The target was a bacterial RelE/ParE family toxin from a type II toxin-antitoxin system: MYRIQLARRAERGLRRIRQGDPTSYQRIAEAIRSLARDPQPAGVVKMAMFDPPAWRLRVGQYRVVYEIHETEVVIVGVNVAPRGEVYR

The starting binder was a nanobody of 119 residues: QVQLQESGGGLVQAGGSLRLSCAASGSTSSVDTYGWYRQAPGKLRELVAAIADEDYTGYADSVKGRFTISRDNAKNTVYLQMNSLKAEDTAVYYCNAVGMTRYGVPSYWGQGTQVTVSS

Folding the sequences together gives this model.
Amino acid sequence: MYRIQLARRAERGLRRIRQGDPTSYQRIAEAIRSLARDPQPAGVVKMAMFDPPAWRLRVGQYRVVYEIHETEVVIVGVNVAPRGEVYR
Amino acid sequence: QVQLQESGGGLVQAGGSLRLSCAASGSTSSVDTYGWYRQAPGKLRELVAAIADEDYTGYADSVKGRFTISRDNAKNTVYLQMNSLKAEDTAVYYCNAVGMTRYGVPSYWGQGTQVTVSS
Repeated sequence: MYRIQLARRAERGLRRIRQGDPTSYQRIAEAIRSLARDPQPAGVVKMAMFDPPAWRLRVGQYRVVYEIHETEVVIVGVNVAPRGEVYR
Repeated sequence: QVQLQESGGGLVQAGGSLRLSCAASGSTSSVDTYGWYRQAPGKLRELVAAIADEDYTGYADSVKGRFTISRDNAKNTVYLQMNSLKAEDTAVYYCNAVGMTRYGVPSYWGQGTQVTVSS
């Protein structure tokens, strides 16, 4: 089971979502907790051009961007997903 | 670290109203949002409503216009006012609290309260 860490950008993104869209905040929080058990769920996209590689997962109109390390998942950002982004 | 206790469930006729309460205790200052979820037999649990503060609320489409989430900070209590109830609203209703730390988004659940809407 991975540990979760939230980067400062992710915390700021979550705070903005909480204030404007608390139901999405709830769903995003559930998705983040699930990454501790399975960091590569169905629908995740690897962003291989990043160093280290990043992963993105869509939750409603938002995306969660994160890194997978040996013992932890680092949530790098949470924001509105760009229009036209492909998720599997 | 956060304890939640729901109350106010019961049997009500379709078209009626009911108010659920969720009393929170413990480290409640660490809670960022409260939510109400429901789960009917054989169905997945679904988010019904959430509140960050008095002005920041959200609702599932299936209950919008009929349900109102609110909170009383002096009593550490969250409410769900349910009006125009339908048979489809029959479920166990759960209160949920979610926080945010550098190390995660911890979540706490109540034990649930049954709402039954007779037609």

The site comprised a toxin strand (Ile4 to Leu6) and a largely helical surface running from Glu11 to Arg33. The nanobody's CDR1 lay against toxin Arg18, Tyr25 and Gln26, its CDR2 met the turn between Arg18 and Thr23, and its CDR3 reached from the strand across to Arg33. Numbering is sequential along each chain and follows no antibody scheme. All structures and effects were obtained by computation, and none by experiment.

The first candidate carried Y56P in CDR2, where Tyr56 had rested against toxin Gln19. Compared with the starting design, its predicted binding was judged far better. Pro56 touched Gly20 and Pro22 as well as Gln19, and binder Asn96 gained a hydrogen bond to Gln26, although Thr33 lost contact with Arg18. The compact, rigid ring probably fitted the toxin's turn more closely than tyrosine did. This design became the current lead.

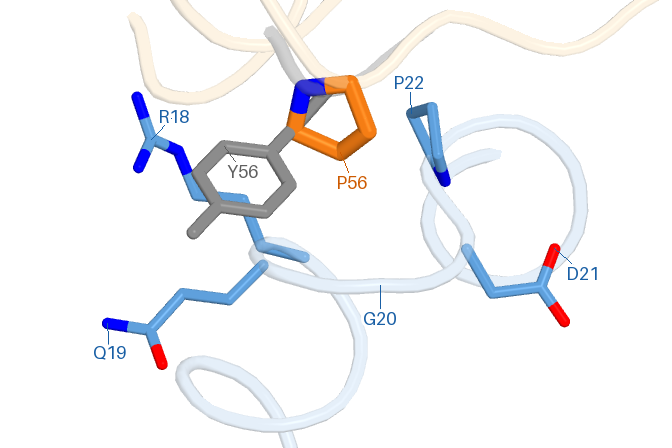
Y56P beside toxin Arg18 to Pro22, with the old side chain in gray, the new one in orange and the target's residues in blue. The close-ups each come from a single predicted structure, whose polar contacts are dashed; a bond that most other predictions lack is treated as absent in the text.

G104L replaced a CDR3 glycine that only grazed toxin Ile4 and Leu6. The replacement seemed to matter little for predicted binding, and the lead was retained. Leu104 found no stable contact. Elsewhere, gains such as binder Met100 meeting Tyr25 may have offset losses such as its separation from Leu6 and Glu11.

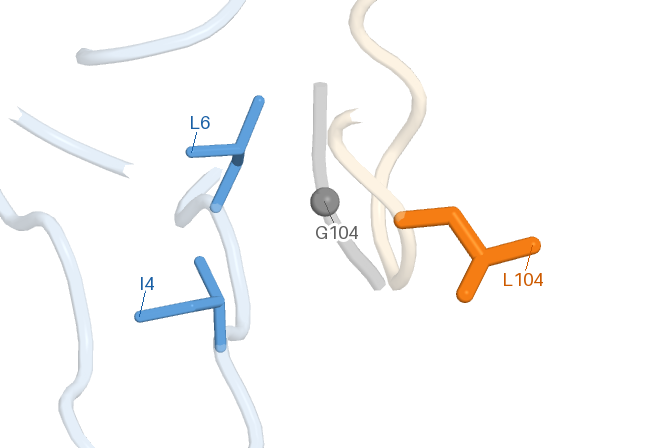
G104L near toxin Ile4 and Leu6.

R102V/V105Y altered both ends of the CDR3 contact. Arg102 had formed a backbone-to-backbone hydrogen bond with toxin Leu6, while Val105 lay against Ala29 and Ile32 and made a backbone hydrogen bond to Arg33. Predicted binding suffered greatly, and no reliable complex was obtained. Tyrosine may have been too large for the valine's place, but the two effects could not be separated.

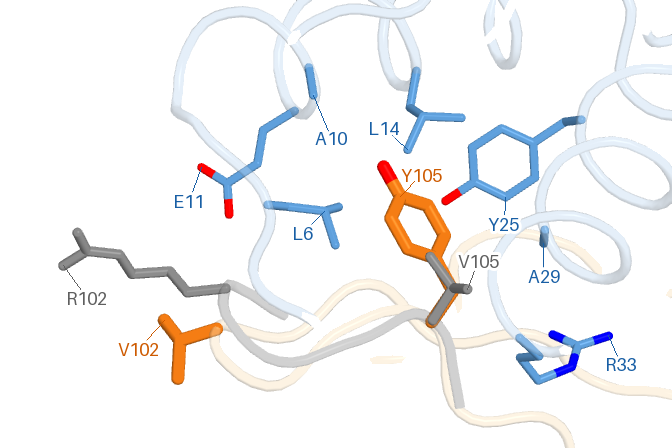
R102V/V105Y laid onto the earlier design's pose, with toxin Leu6, Glu11, Tyr25, Ala29 and Arg33.

G58Q added a side chain in CDR2, where Gly58 had brushed toxin Pro22 and Thr23. Against the current lead, its computed binding was judged far worse. The nanobody could not be placed with confidence, suggesting that this close approach left little room for glutamine.

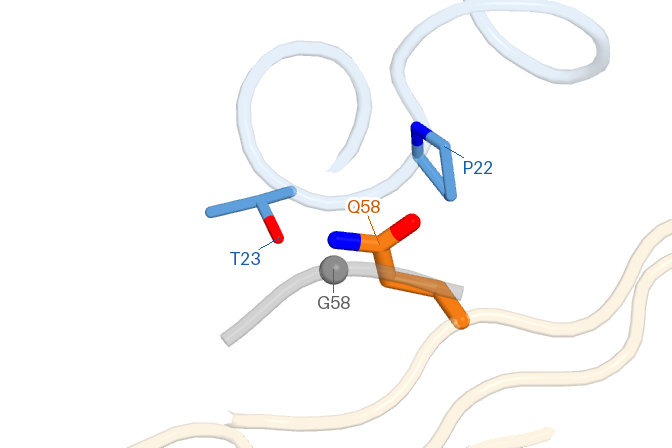
G58Q beside toxin Pro22 and Thr23.

The next candidate was D32I/Y103V. In CDR1, Asp32 had touched and hydrogen-bonded to toxin Arg18 and Tyr25, and in CDR3, Tyr103 had lain against Gln5. The pair appeared to hurt predicted binding. Ile32 still touched Arg18 and Tyr25 but lost the hydrogen bonds, and Val103 barely reached the strand. Either loss could have contributed.

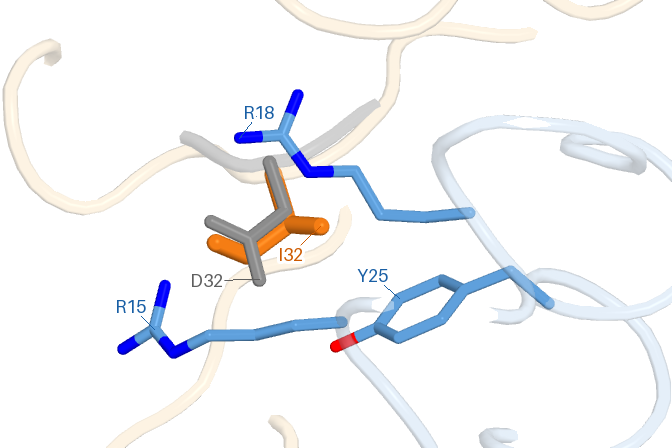
D32I with toxin Arg15, Arg18 and Tyr25.

With T57N, at a CDR2 position that just skimmed toxin Pro22, predicted binding was essentially unaffected. Asn57 made the same marginal contact, so exchanging one small polar residue for another apparently changed little. The lead stayed as it was.

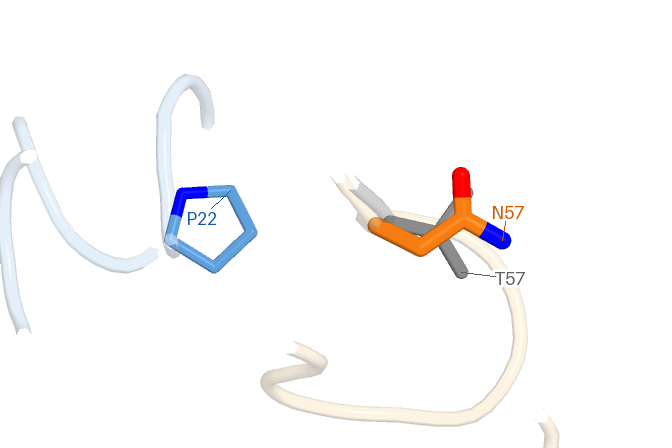
T57N near toxin Pro22.

V98Y enlarged a CDR3 residue that lay loosely among toxin Tyr25, Gln26, Ala29 and Arg33. Its modelled binding was judged worse than the lead's. Tyr98 pressed against Gln26, Ala29 and Glu30 and hydrogen-bonded to Glu30, but binder Met100 lost Glu11 and Arg15, and Pro56 lost Gly20. The ring may have earned its own contacts by displacing others.

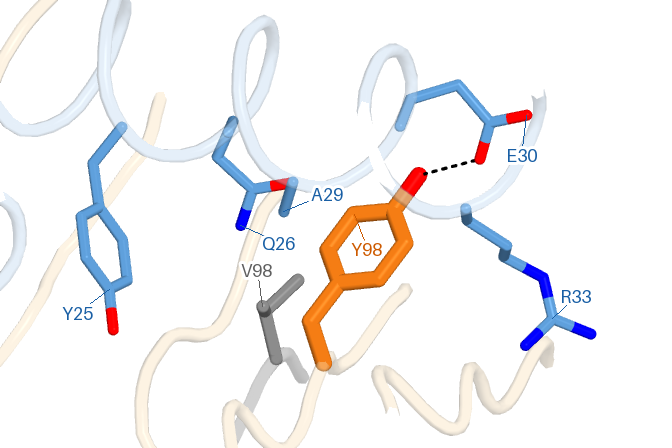
V98Y among toxin Tyr25, Gln26, Ala29, Glu30 and Arg33.

G35P replaced a glycine at the end of CDR1 that lightly touched toxin Gln26. It appeared to harm predicted binding severely, and no dependable pose emerged. Proline restricts the backbone and removes an amide hydrogen, either of which could have disturbed the nanobody here.

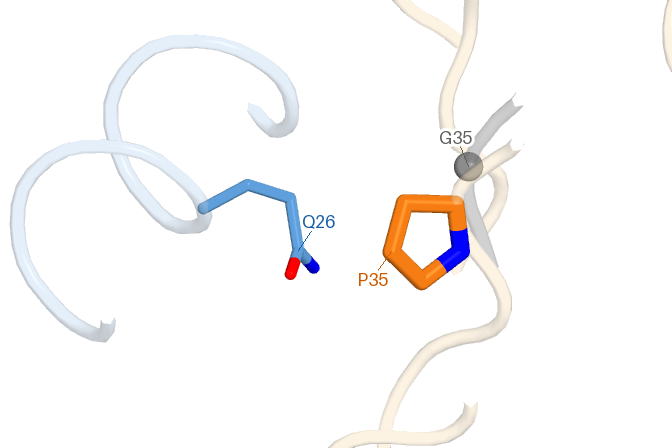
G35P near toxin Gln26.

Y103V was then tested alone, removing the ring that lay against toxin Gln5. Predicted binding suffered greatly. Val103 only grazed Ile4, and new contacts by binder Thr33, Val98 and Val105 did not compensate. Valine was probably too short to cover the strand. Since this replacement sufficed for a large loss, the result for D32I/Y103V could not be blamed on Ile32.

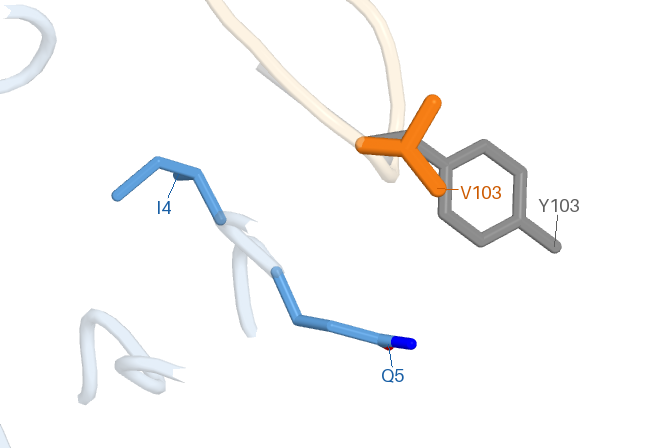
Y103V beside toxin Ile4 and Gln5.

V105S/S107D changed the valine lying against toxin Ala29 and Ile32 and the serine resting on Arg33. Its computed binding was judged far worse than the lead's, with no credible placement on the toxin. Serine offered less nonpolar surface than valine, and an aspartate near Arg33 did not rescue the design, but neither replacement was isolated.

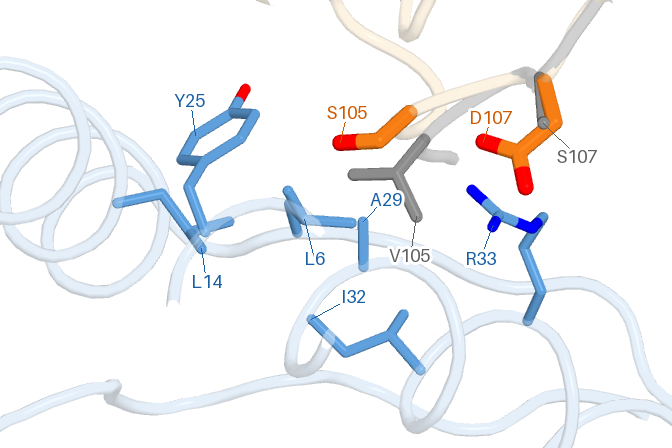
V105S/S107D laid onto the earlier design's pose, with toxin Tyr25, Ala29, Ile32 and Arg33.

G35W put the largest side chain in place of the glycine near toxin Gln26. This seemed to do great harm to predicted binding. Trp35 met Pro22, Tyr25 and Gln26, but in an altered pose, where binder Asp32 traded its hydrogen bonds to Arg18 and Tyr25 for salt bridges with Arg15 and Arg18. Together with G35P, the result suggested that the original fit depended on glycine's small size or flexibility.

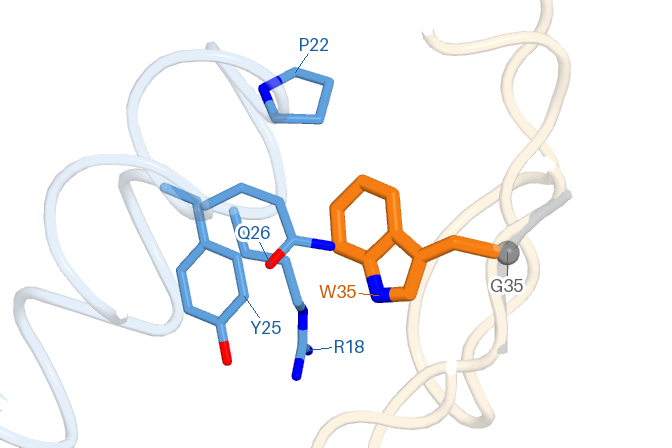
G35W with toxin Arg18, Pro22, Tyr25 and Gln26, the old binder laid onto the new pose.

P56Y/M100L restored tyrosine in place of the proline touching toxin Gln19, Gly20 and Pro22, and replaced the methionine spanning Leu6, Glu11, Leu14 and Arg15. Predicted binding fell sharply. Tyr56 kept only Gln19, and Leu100 kept only Leu14. Branched leucine probably lacked methionine's reach, although undoing Y56P could by itself have explained the decline.

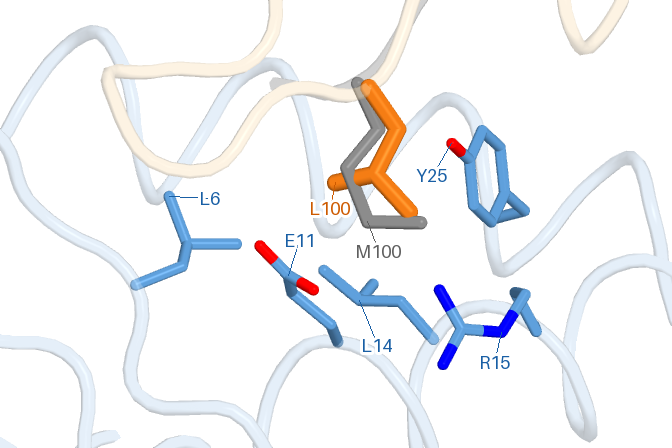
M100L among toxin Leu6, Glu11, Leu14, Arg15 and Tyr25.

V31I/S107D combined a CDR1 position that had no lasting toxin contact with the serine on Arg33. Set against the lead, its predicted binding was judged far worse, and the complex could not be modelled reliably. Asp107 had now appeared in two such candidates, which cast suspicion on it without proving it responsible.

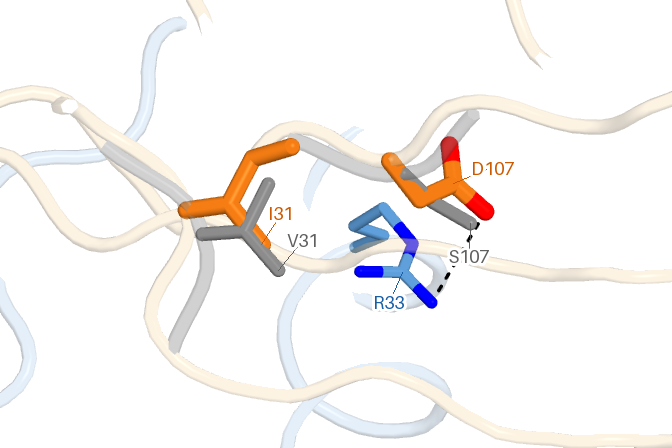
V31I/S107D with toxin Arg33.

A52F/R102S replaced the CDR2 alanine lying against toxin Arg18 and the arginine whose backbone paired with Leu6. The combination seemed very damaging to predicted binding and gave no trustworthy pose. Phenylalanine may have crowded Arg18, or serine may have changed the loop's shape, since a backbone bond can depend indirectly on its side chain.

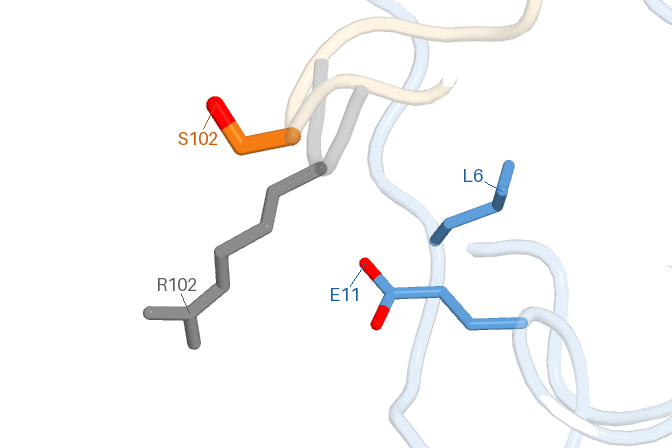
R102S near toxin Leu6 and Glu11.

For I51F, at a CDR2 residue that scarcely reached toxin Pro22, predicted binding deteriorated greatly. No convincing complex was found. So slight a contact did not explain the loss, but this position usually faces the nanobody core, where a larger ring could have distorted CDR2.

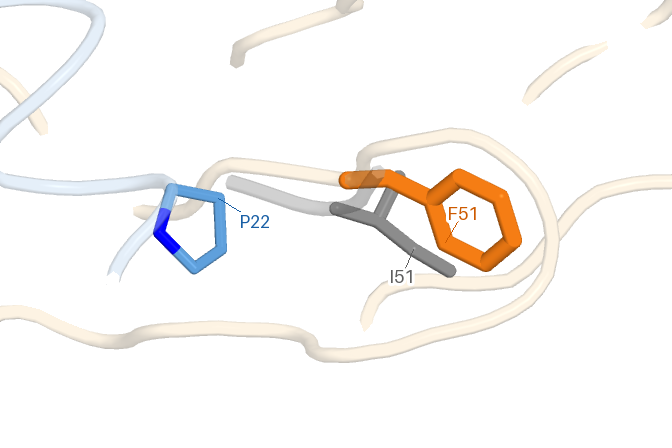
I51F near toxin Pro22.

G99I replaced a CDR3 glycine in faint contact with toxin Tyr25. Its computed binding was judged better, and it became the current lead. The contacts offered no explanation, because Ile99 had no stable partner on the toxin and binder Ser107 drew away from Arg33. One possibility was that the branched residue stiffened the loop in a useful shape.

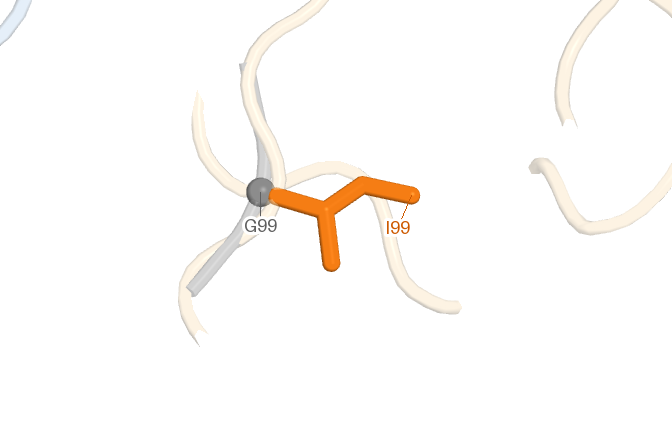
G99I, with no toxin residue close enough to be drawn.

T33S/V98L was made on this new lead, in which Thr33 and Val98 both lay against toxin Tyr25 and Thr33 hydrogen-bonded to Gln26. The pair appeared to help predicted binding and was carried forward. Ser33 preserved the threonine's interactions, while Leu98 reached Gln26 as well as Tyr25. The gain came despite the loss of binder Asp53's salt bridge and Asp32's backbone bond to Arg18, and of Val105's contact with toxin Ile32. Leucine may have filled the space without tyrosine's excess bulk, but the credit belonged to the pair.

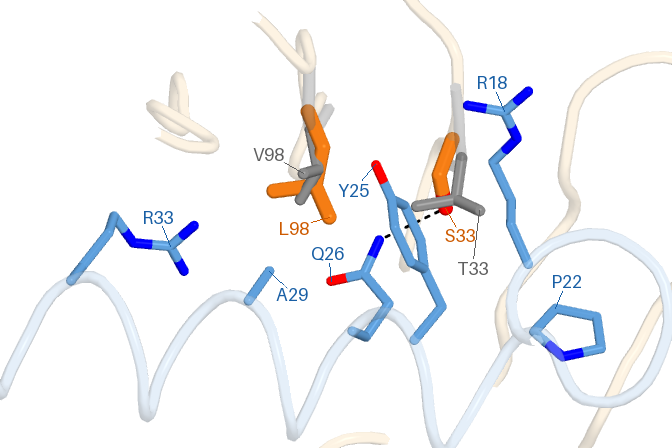
T33S/V98L with toxin Arg18, Pro22, Tyr25, Gln26, Ala29 and Arg33.

With S107W, at a serine now only just touching toxin Arg33, predicted binding suffered heavily. Although tryptophan can stack against arginine, no reliable pose was obtained. Its bulk may have obstructed the approach to the helix or reshaped CDR3.

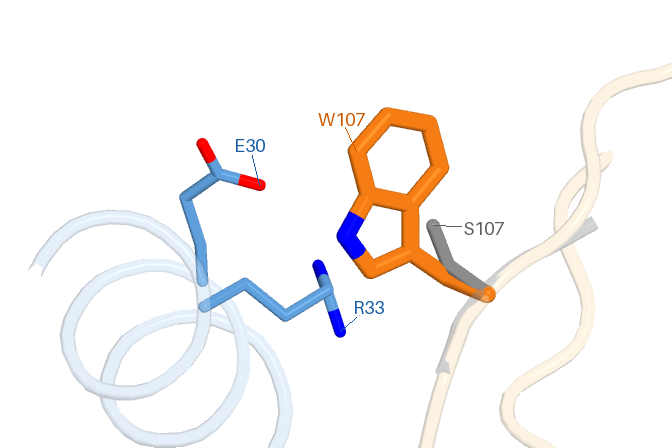
S107W laid onto the earlier design's pose, with toxin Glu30 and Arg33.

G58L/R102L introduced leucines at the glycine skirting toxin Pro22 and Thr23 and at the arginine paired with Leu6. Its predicted binding was judged far worse than the lead's, again without a dependable complex. Crowding at position 58 would agree with G58Q, leaving the effect of Leu102 unresolved.

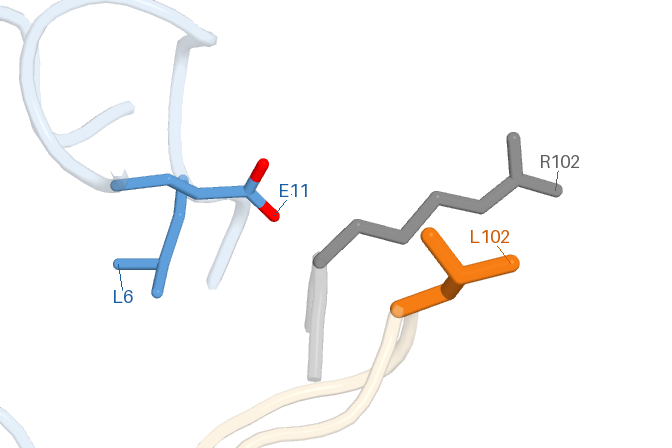
R102L laid onto the earlier design's pose, with toxin Leu6 and Glu11.

The best design overall carried T33S/Y56P/V98L/G99I. Its interface was modelled with confidence, and it was predicted to bind far better than the starting nanobody.

Its sequence was: QVQLQESGGGLVQAGGSLRLSCAASGSTSSVDSYGWYRQAPGKLRELVAAIADEDPTGYADSVKGRFTISRDNAKNTVYLQMNSLKAEDTAVYYCNALIMTRYGVPSYWGQGTQVTVSS

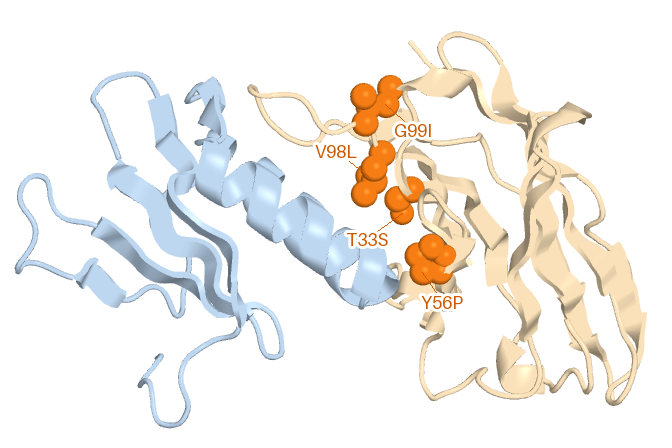
The whole final complex, with the toxin in pale blue, the nanobody in pale orange and the side chains that differ from the start as orange spheres.

The predictions favored a binder that surrounded toxin Tyr25 and Gln26 with modest polar and aliphatic side chains. In the best design, binder Ser33, Tyr37 and Asn96 hydrogen-bonded to Gln26, Leu98 covered both residues, and Asp32 hydrogen-bonded to Tyr25 while forming a salt bridge with Arg18. The toxin's turn suited compact residues, above all Pro56, accompanied by Ala50 and Ala52, with framework Leu47 lying against Thr23, Gln26 and Arg27. In CDR3, the favored arrangement had a long, flexible Met100 reaching Leu6 and the first helix, the Arg102 backbone paired with Leu6, an aromatic Tyr103, a small nonpolar Val105 on Ala29, and isoleucine in place of glycine at 99.

The predictions argued against replacing binder Gly35 or Gly58, shortening Tyr103, or putting large aromatic rings at 51, 56, 98 or 107. Every candidate that replaced Arg102 or Val105, or introduced Asp107, also fared badly, though always alongside another replacement. Added bulk was not rewarded merely for making new contacts, and the favored designs kept the existing fit around Tyr25 and Gln26 while following the toxin's turn more closely.